# Mutating a minibinder against a bacterial phospholipase/carboxylesterase/thioesterase

The target is a bacterial phospholipase/carboxylesterase/thioesterase domain-containing protein, possibly represented here by a single domain.

Target sequence: MYISIMISKEYKSNYLNFITSVPDNYSEDKKYKIMILMHGFGASMYDLVNLAPSINHNDFIYVFPNAPLEIELGFNQTGYAWFPIESQNYQESSKLLNKTIDEALSMFNSNQIYIGGFSQGGMMAVHAGLISEKEYEGVIALSAKIIDSNDLMLKKNKPENTKLFISHGRFDSVISINDSFYMKKKLEDLGFKISFNEYEMGHEINPQVLNDLSEWIAKN

Its site combines helical residues, including D47, N50, L51 and P207, with the strand residues L73, Q77 and F118 and loops bearing G42, F75 and H203 to N206.

The binder has 63 residues and three helices, and starts from this sequence: SERRRRLVAALRLTYAGSLERFEAEVARNTGPATPEQIAQFRESRKVFFAAIFGPSIVDEVFR

Folding the sequences together gives this model.
Amino acid sequence: MYISIMISKEYKSNYLNFITSVPDNYSEDKKYKIMILMHGFGASMYDLVNLAPSINHNDFIYVFPNAPLEIELGFNQTGYAWFPIESQNYQESSKLLNKTIDEALSMFNSNQIYIGGFSQGGMMAVHAGLISEKEYEGVIALSAKIIDSNDLMLKKNKPENTKLFISHGRFDSVISINDSFYMKKKLEDLGFKISFNEYEMGHEINPQVLNDLSEWIAKN
Amino acid sequence: SERRRRLVAALRLTYAGSLERFEAEVARNTGPATPEQIAQFRESRKVFFAAIFGPSIVDEVFR
């Protein structure tokens, strides 16, 4: 049984390191969509890579940026973060991310781009994604929340062009599902169309989340 | 289910890659990783995977 049907490559960058994943039958003659997927606090660009086939293995190229802040995890292990938990100061990381995305996008011919992430990465997807000059077809927030609602008033992505997928666990003890309800309301007040998905789970990505994300992608 | 089996398989590949990178890093710094270092790394990755994918999936990944 095929476990991996995608080819991944790692890139060093002056901004953020990143991994790309393309279908193993990648063809320059085919048009692909691009999905940027960001990891959570203390993880790395490697941790979400193998989820790509469960989302869409045929029609997407994936980009997995590595967060800039190094976190010492012990036992000779390093993890990464987008912003410090206490301050939530994400602006410097957002600038590096946008430059990294520009670099990765220059490698491919596509104008249909999704940006998403899990937890802290999902917060980056909402804030850096919606504020960006770059128009995203979709924004994916998995177990996330709003960092700063005042910053979202600076959005440049238009609600008629950008749709959102939000997932959250009802038993999430890291980020309360109430934070996701608040995010949904704020984004709806700004005019965005939201696919809001609740699950009987904690702070996690379970198989049903991946299935529902896959179906949402295919319909849009 | 099939979706669960696919996720378990994906996470086993992810762990295998992370172990390989860990072993290479330790070898560069101090020589081949000891069984104790590998066991500690494995337990650390179980904790991280559970924080992303939930404990039930992770128990199966590391079974």
């Amino acid at each position: 049984m095929y476990i991996s049907i995608m080819i991944s490559k790692e890139y060093k960058s002056n901004y953020l390191n990143f991994i790309t994943s393309v279908p193993d039958n990648y063809s320059e003659d085919k048009k692909y969509k691009i999905m940027i997927l960001m990891h959570g606090f203390g993880a790395s660009m490697y941790d979400l890579v193998n989820l790509a086939p469960s989302i869409n293995h045929n029609d997407f190229i994936y980009v997995f940026p590595n967060a800039p802040l190094e976190i010492e995890l012990g036992f000779n292990q390093t993890g990464y973060a987008w912003f410090p938990i206490e301050s939530q100061n994400y602006q410097e990381s957002s600038k590096l991310l946008n430059k990294t995305i520009d670099e990765a996008l220059s490698m491919f011919n596509s104008n249909q781009i999704y940006i998403g992430g899990f937890s802290q990465g999902g917060m980056m997807a909402v804030h850096a994604g919606l504020i960006s000059e770059k128009e995203y077809e979709g924004v994916i927030a998995l177990s996330a929340k709003i960092i700063d609602s005042n910053d979202l008033m600076l959005k440049k992505n238009k609600p008629e062009n950008t749709k959102l997928f939000i997932s959250h666990g009802r038993f999430d003890s890291v980020i309360s599902i109430n934070d996701s309800f608040y995010m949904k309301k704020k984004l709806e007040d700004l005019g965005f169309k939201i696919s809001f998905n609740e699950y009987e789970m904690g702070h996690e990505i379970n198989p049903q989340v991946l299935n529902d994300l896959s179906e949402w992608i295919a319909k849009n | 289910s099939e979706r669960r089996r696919r996720l378990v398989a994906a996470l086993r590949l992810t762990y295998a890659g992370s172990l390989e990178r860990f072993e290479a890093e330790v070898a560069r710094n101090t020589g081949p990783a000891t069984p104790e270092q590998i066991a500690q790394f494995r337990e650390s990755r179980k904790v991280f995977f559970a924080a992303i994918f939930g404990p039930s999936i992770v128990d199966e990944v590391f079974r």

All structures and binding outcomes here come from computation, and none from measurement. Each trial mutates the best design so far, called the incumbent, and is compared with it.

## Trial 1: A51Y

Binder A51, in helix 2, only grazes target F118 and H203. Is A51Y an improvement over the incumbent?

No, it is a predicted step backward. The tyrosine rests against target V174 and H203, so added contact alone is not enough. The large ring may cost more to accommodate than it returns. The starting design stays.

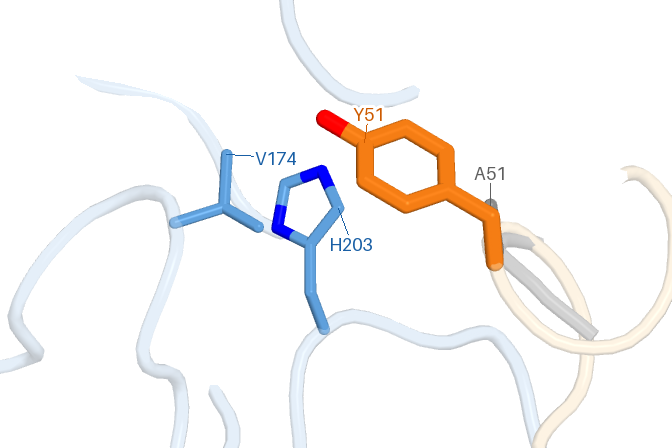
A51Y is shown with target V174 and H203, with the old side chain gray, the new one orange and target residues blue. Dashes in these pictures mark polar contacts in a single prediction; the description keeps to bonds found in a majority of the models.

## Trial 2: L13E/V26A

In binder helix 1, L13 brushes target I3 and N50, and V26 brushes target N76. Should L13E/V26A be considered a gain-of-binding variant?

No, it is predicted to lose much of its binding, and no reliable complex emerges. A charge at the interface edge or lost hydrophobic support within the binder could be responsible, but the mutations cannot be separated.

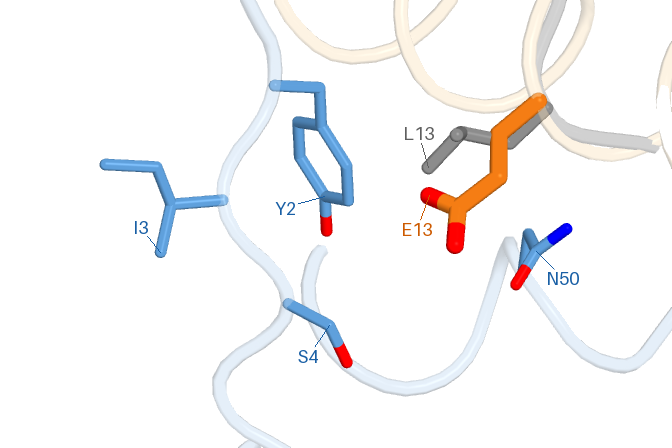
L13E is shown with target Y2, I3, S4 and N50.

## Trial 3: F41T

Binder F41, in helix 2, lies against target Q77. What does F41T do to binding?

It severely impairs predicted binding and leaves the binder's placement uncertain. Threonine lacks the ring's broad surface and is less comfortable in a helix, so both packing and local structure may suffer.

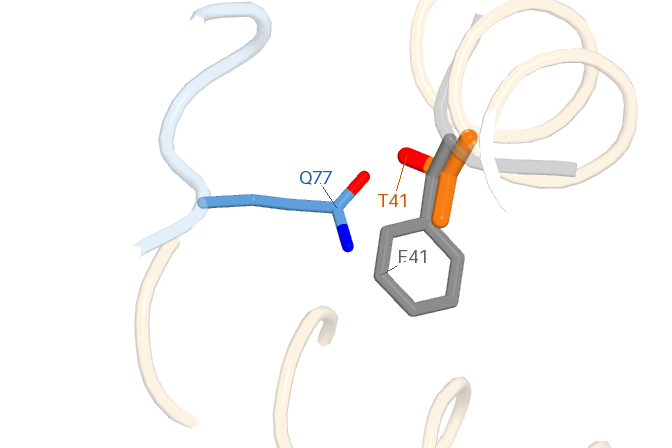
F41T is shown with target Q77.

## Trial 4: R45G/F48Y

In binder helix 2, R45 forms a salt bridge with target D47, and F48 sits against target G42. Does R45G/F48Y strengthen binding?

No, modelled binding gets far weaker, with no trustworthy bound arrangement. Glycine cannot form the salt bridge and tends to loosen helices, while tyrosine adds a hydroxyl that may lack room or a partner. Either could contribute.

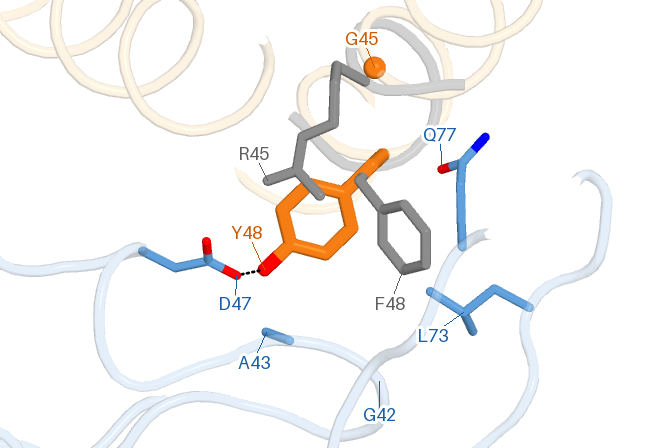
R45G/F48Y is shown with target G42, A43, D47, L73 and Q77.

## Trial 5: L13F

Binder L13 makes only glancing contact with target I3 and N50. Would ordering L13F give a better binder than the incumbent?

No, a much worse binder is expected, and its position on the target is unresolved. Phenylalanine is also hydrophobic, which suggests that leucine's size and shape matter. Its faint target contacts do not explain so large a loss.

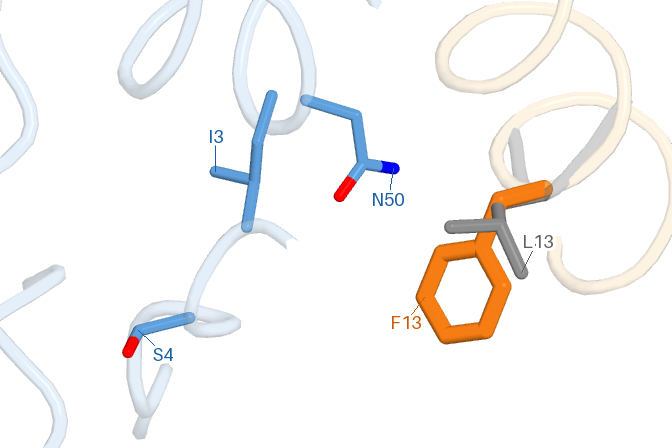
L13F is shown with target I3, S4 and N50.

## Trial 6: Q40Y

Binder Q40, in helix 2, leans on F75 in a target loop. Could Q40Y cost the binder some of its grip?

Yes, the predicted grip loosens greatly, and the complex cannot be modelled with confidence. Aromatic rings can pair well, but the space beside target F75 may not suit a rigid, bulky neighbour.

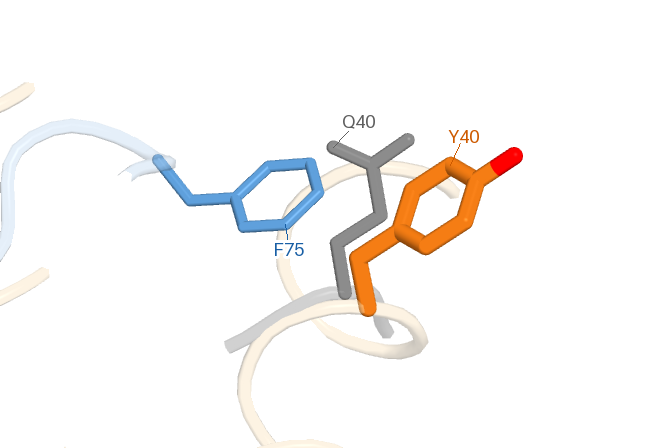
Q40Y is shown with target F75.

## Trial 7: Q40L

The incumbent still has Q40 against target F75. Is Q40L an improvement?

No, it is a step backward in the prediction, though a smaller one than Q40Y. Leucine keeps the contact with target F75. Since both replacements fare worse, glutamine's slim shape or polar amide may suit this position better than extra hydrophobic surface.

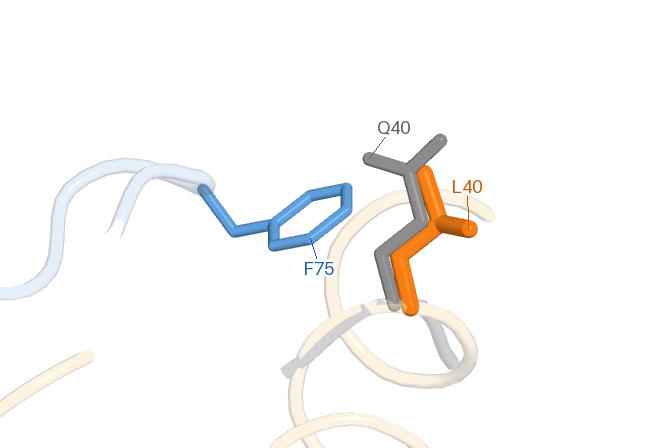
Q40L is shown with target F75.

## Trial 8: A9L/F48S

Binder A9, in helix 1, contacts target I3, while binder F48 covers target G42. Does A9L/F48S count as a gain-of-binding variant?

No, predicted binding is about neutral, and the incumbent stays. The leucine just reaches target M1, the serine has no lasting target contact, and binder I52 now meets target D47. Either the ring at position 48 is dispensable or other changes offset its loss.

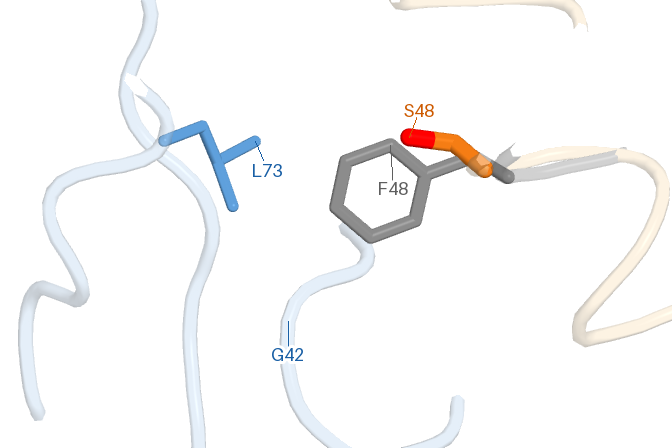
F48S is shown with target G42 and L73.

## Trial 9: R3L

Early in binder helix 1, R3 hydrogen-bonds to target Q208 and lies against target N211. What does R3L do to binding?

It greatly enhances predicted binding, and R3L joins the incumbent. Leucine gives up the hydrogen bond but stays against target N211, and binder R6 gains contact with target Y2. A hydrogen bond competing with water may be worth little, so a compact, uncharged side chain plausibly serves better.

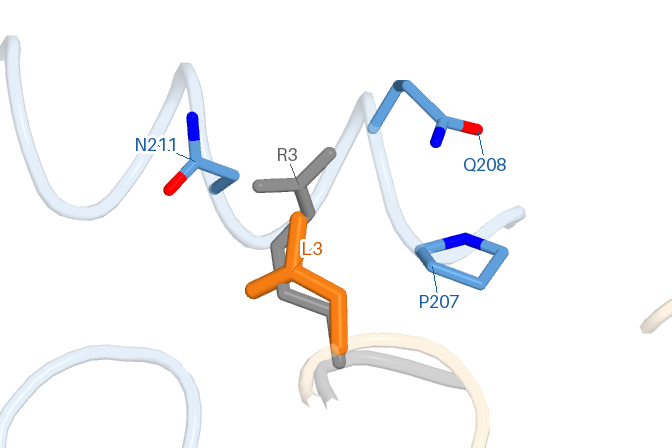
R3L is shown with target P207, Q208 and N211.

## Trial 10: R4K/F53E

Binder R4, in helix 1, skims target P207. Binder F53, ending helix 2, nestles against target L51 and I205. Does R4K/F53E strengthen binding?

No, computed binding is far weaker, and no dependable pose remains. R4K preserves charge, so F53E is the likelier cause: it would put a carboxylate on a hydrophobic patch. Neither mutation is tested alone.

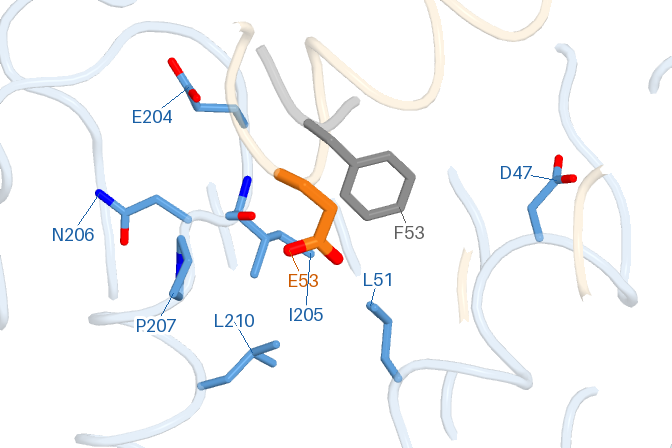
F53E is shown with nearby target residues, including L51, I205 and L210.

## Trial 11: T14R

Binder T14, in helix 1, hydrogen-bonds to target N50. Would ordering T14R give a better binder?

No, the prediction is a far worse binder with no convincing placement. Arginine can also donate hydrogen bonds, but its long, charged side chain probably fits poorly where threonine approaches the target closely.

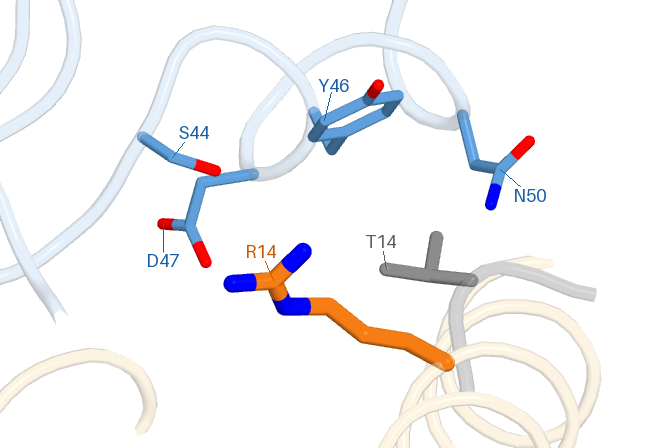
T14R is shown with target S44, Y46, D47 and N50.

## Trial 12: R5K/I57R

Binder R5, in helix 1, has no persistent target contact, while I57, in helix 3, rests on target P207. Could R5K/I57R cost some grip?

Yes, the modelled grip loosens sharply. The lysine stays out of the interface, and the new arginine forms a salt bridge with target E204. Binder F53 parts from target I205, and binder R6 from target Y2. The charge pair apparently cannot repay the lost packing, though I57R is not isolated here.

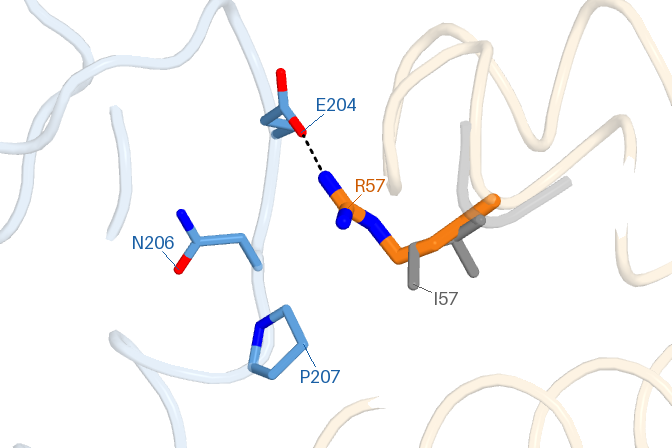
I57R is shown with target E204, N206 and P207.

## Trial 13: R21K/F48Y

Binder R21, in helix 1, lies along target Y46, and the incumbent's F48 contacts target G42, A43 and D47. Is R21K/F48Y an improvement?

No, it is a large predicted step backward, without a credible complex. Both variants containing F48Y fare badly, which casts suspicion on the hydroxyl. Each carries another mutation, however, and lysine may miss the flat surface that arginine offers target Y46.

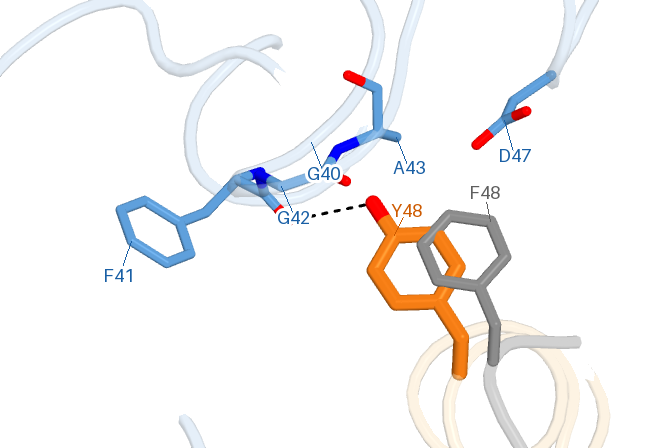
F48Y is shown with target G40, F41, G42, A43 and D47.

## Trial 14: F41L/G54R

Binder F41 contacts target Q77, and G54, in the loop after binder helix 2, grazes target E204. Should F41L/G54R be considered a gain-of-binding variant?

No, it loses heavily in predicted binding. Leucine still meets target Q77, while arginine forms a salt bridge with target E204 and hydrogen-bonds to the backbone of target E200. Binder L3 and I52 gain packing with target P207 and I205, respectively, while binder R6 and F48 lose target Y2 and G42. These contacts do not explain the drop; the ring or the loop's flexibility may matter.

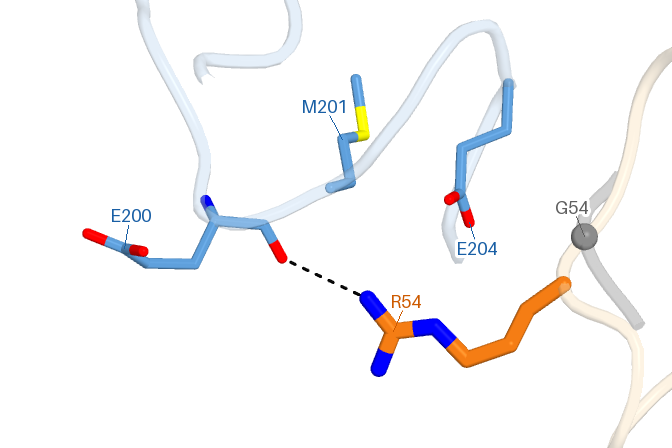
G54R is shown with target E200, M201 and E204.

## Trial 15: S44V/V58T

Binder S44, in helix 2, hydrogen-bonds to target Q77, and V58, in helix 3, makes no regular target contact. What does S44V/V58T do to binding?

It enhances predicted binding, and both mutations join R3L in the incumbent. The new valine fits against target F75 and Q77, while the threonine stays outside the interface. Binder F48 shifts from target A43 and D47 to L73, binder L13 replaces R6 against target Y2, and binder I52 meets target D47. Nonpolar packing at position 44 is the likelier benefit, although V58T may contribute.

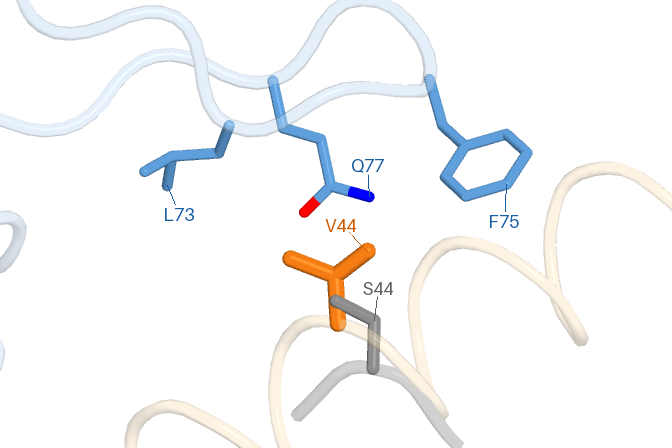
S44V is shown with target L73, F75 and Q77.

## Trial 16: A10K/R21G

In binder helix 1, A10 sits against target N50 and R21 against target Y46. Does A10K/R21G strengthen binding?

No, predicted binding gets much weaker, and the bound geometry is uncertain. Lysine may crowd a gap sized for alanine, while glycine removes a packing side chain and may destabilize the helix. The trial cannot divide the blame.

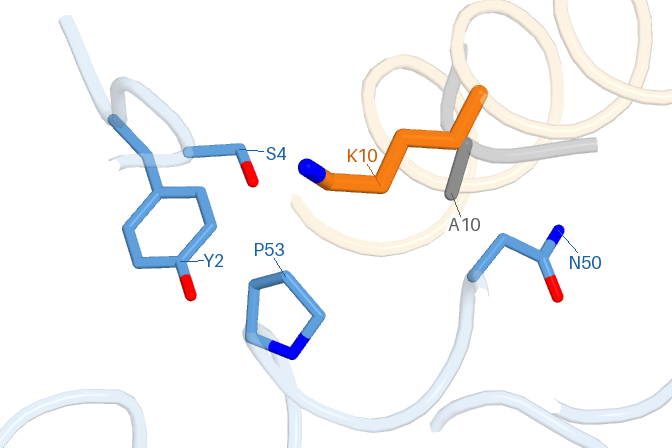
A10K is shown with target Y2, S4, N50 and P53.

## Trial 17: T14A/I52R

Binder T14 hydrogen-bonds to target N50. Binder I52, in helix 2, contacts target D47 and F118 and shares a backbone hydrogen bond with target I205. Would ordering T14A/I52R give a better binder?

No, a far worse one is expected. Alanine touches target N50 without the hydrogen bond. Arginine keeps isoleucine's contacts and adds a salt bridge to target D47. Binder F53 gains contact with target I205, while binder A9 loses target Y2. The missing hydroxyl or the cost of partly burying a charge could outweigh the additions.

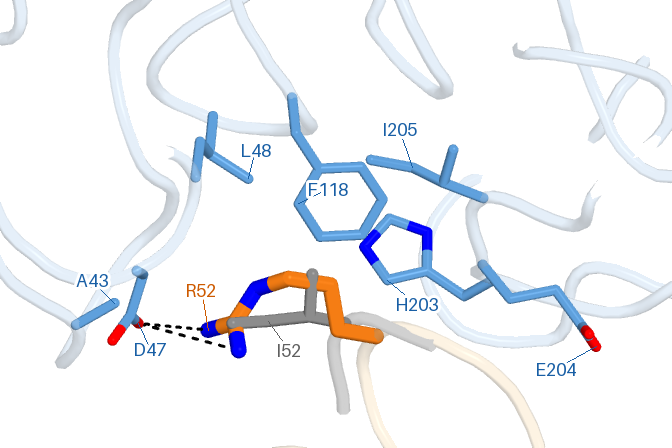
I52R is shown with nearby target residues, including D47, F118 and I205.

## Trial 18: L7M/A51G

Binder L7, in helix 1, rests on target P207, and binder A51 lightly touches target F118 and H203. Could L7M/A51G cost some grip?

No, the predicted grip tightens, and both mutations are kept. Methionine spans target L51, N206, P207 and L210, and binder F53 gains contact with target L48. Glycine retains alanine's faint contacts. Methionine's flexible reach into a largely hydrophobic patch is a plausible reason, but a contribution from A51G cannot be excluded.

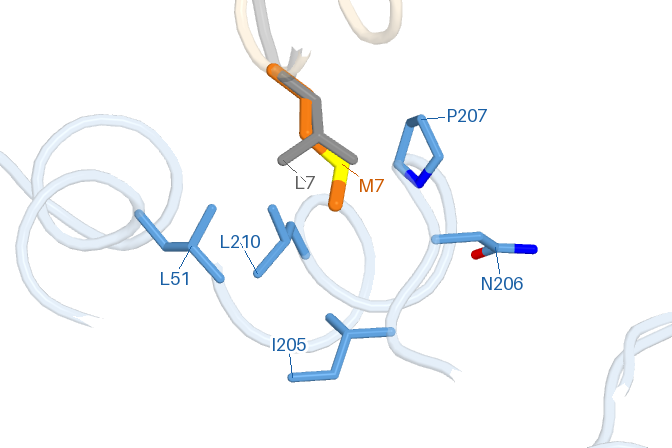
L7M is shown with target L51, I205, N206, P207 and L210.

## R3L/L7M/S44V/A51G/V58T

The best design carries these five mutations. It is predicted to bind far better than the start, and its interface is modelled with confidence.

Final sequence: SELRRRMVAALRLTYAGSLERFEAEVARNTGPATPEQIAQFREVRKVFFAGIFGPSITDEVFR

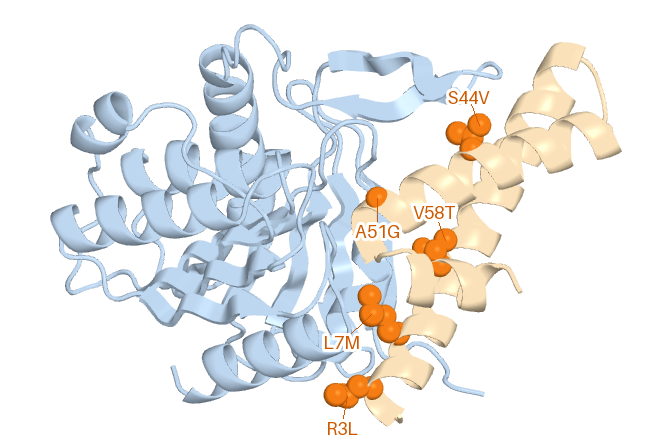
The final complex shows the target in pale blue and the binder in pale orange, with side chains that differ from the start as orange spheres.

## What this target wants from a binder

The predictions favor nonpolar side chains against the target helices bearing L51 and P207 to N211, supplied by binder L3, M7, F53 and I57. R3L is the only gain traced to a single mutation. Near target F75 and Q77, they favor glutamine at binder position 40, phenylalanine at 41 and probably valine at 44.

The favored design also keeps specific polar links: binder T14 to target N50, binder R45 to target D47, and the backbone of binder I52 to that of target I205. On the binder side it retains a small residue at 10, leucine at 13, arginine at 21 and a hydrophobic side chain at 52, though much of this evidence comes from paired mutations. The need for a ring at 48 is unsettled.

The predictions argue against aromatic bulk at binder positions 13, 40 and 51 and against arginine at 14. Less certainly, they disfavor tyrosine at 48 and new charges at 10, 13, 52, 53, 54 and 57. Target D47 and E204 offer tempting partners for arginine, yet every variant that gains a salt bridge to either is predicted to bind far worse.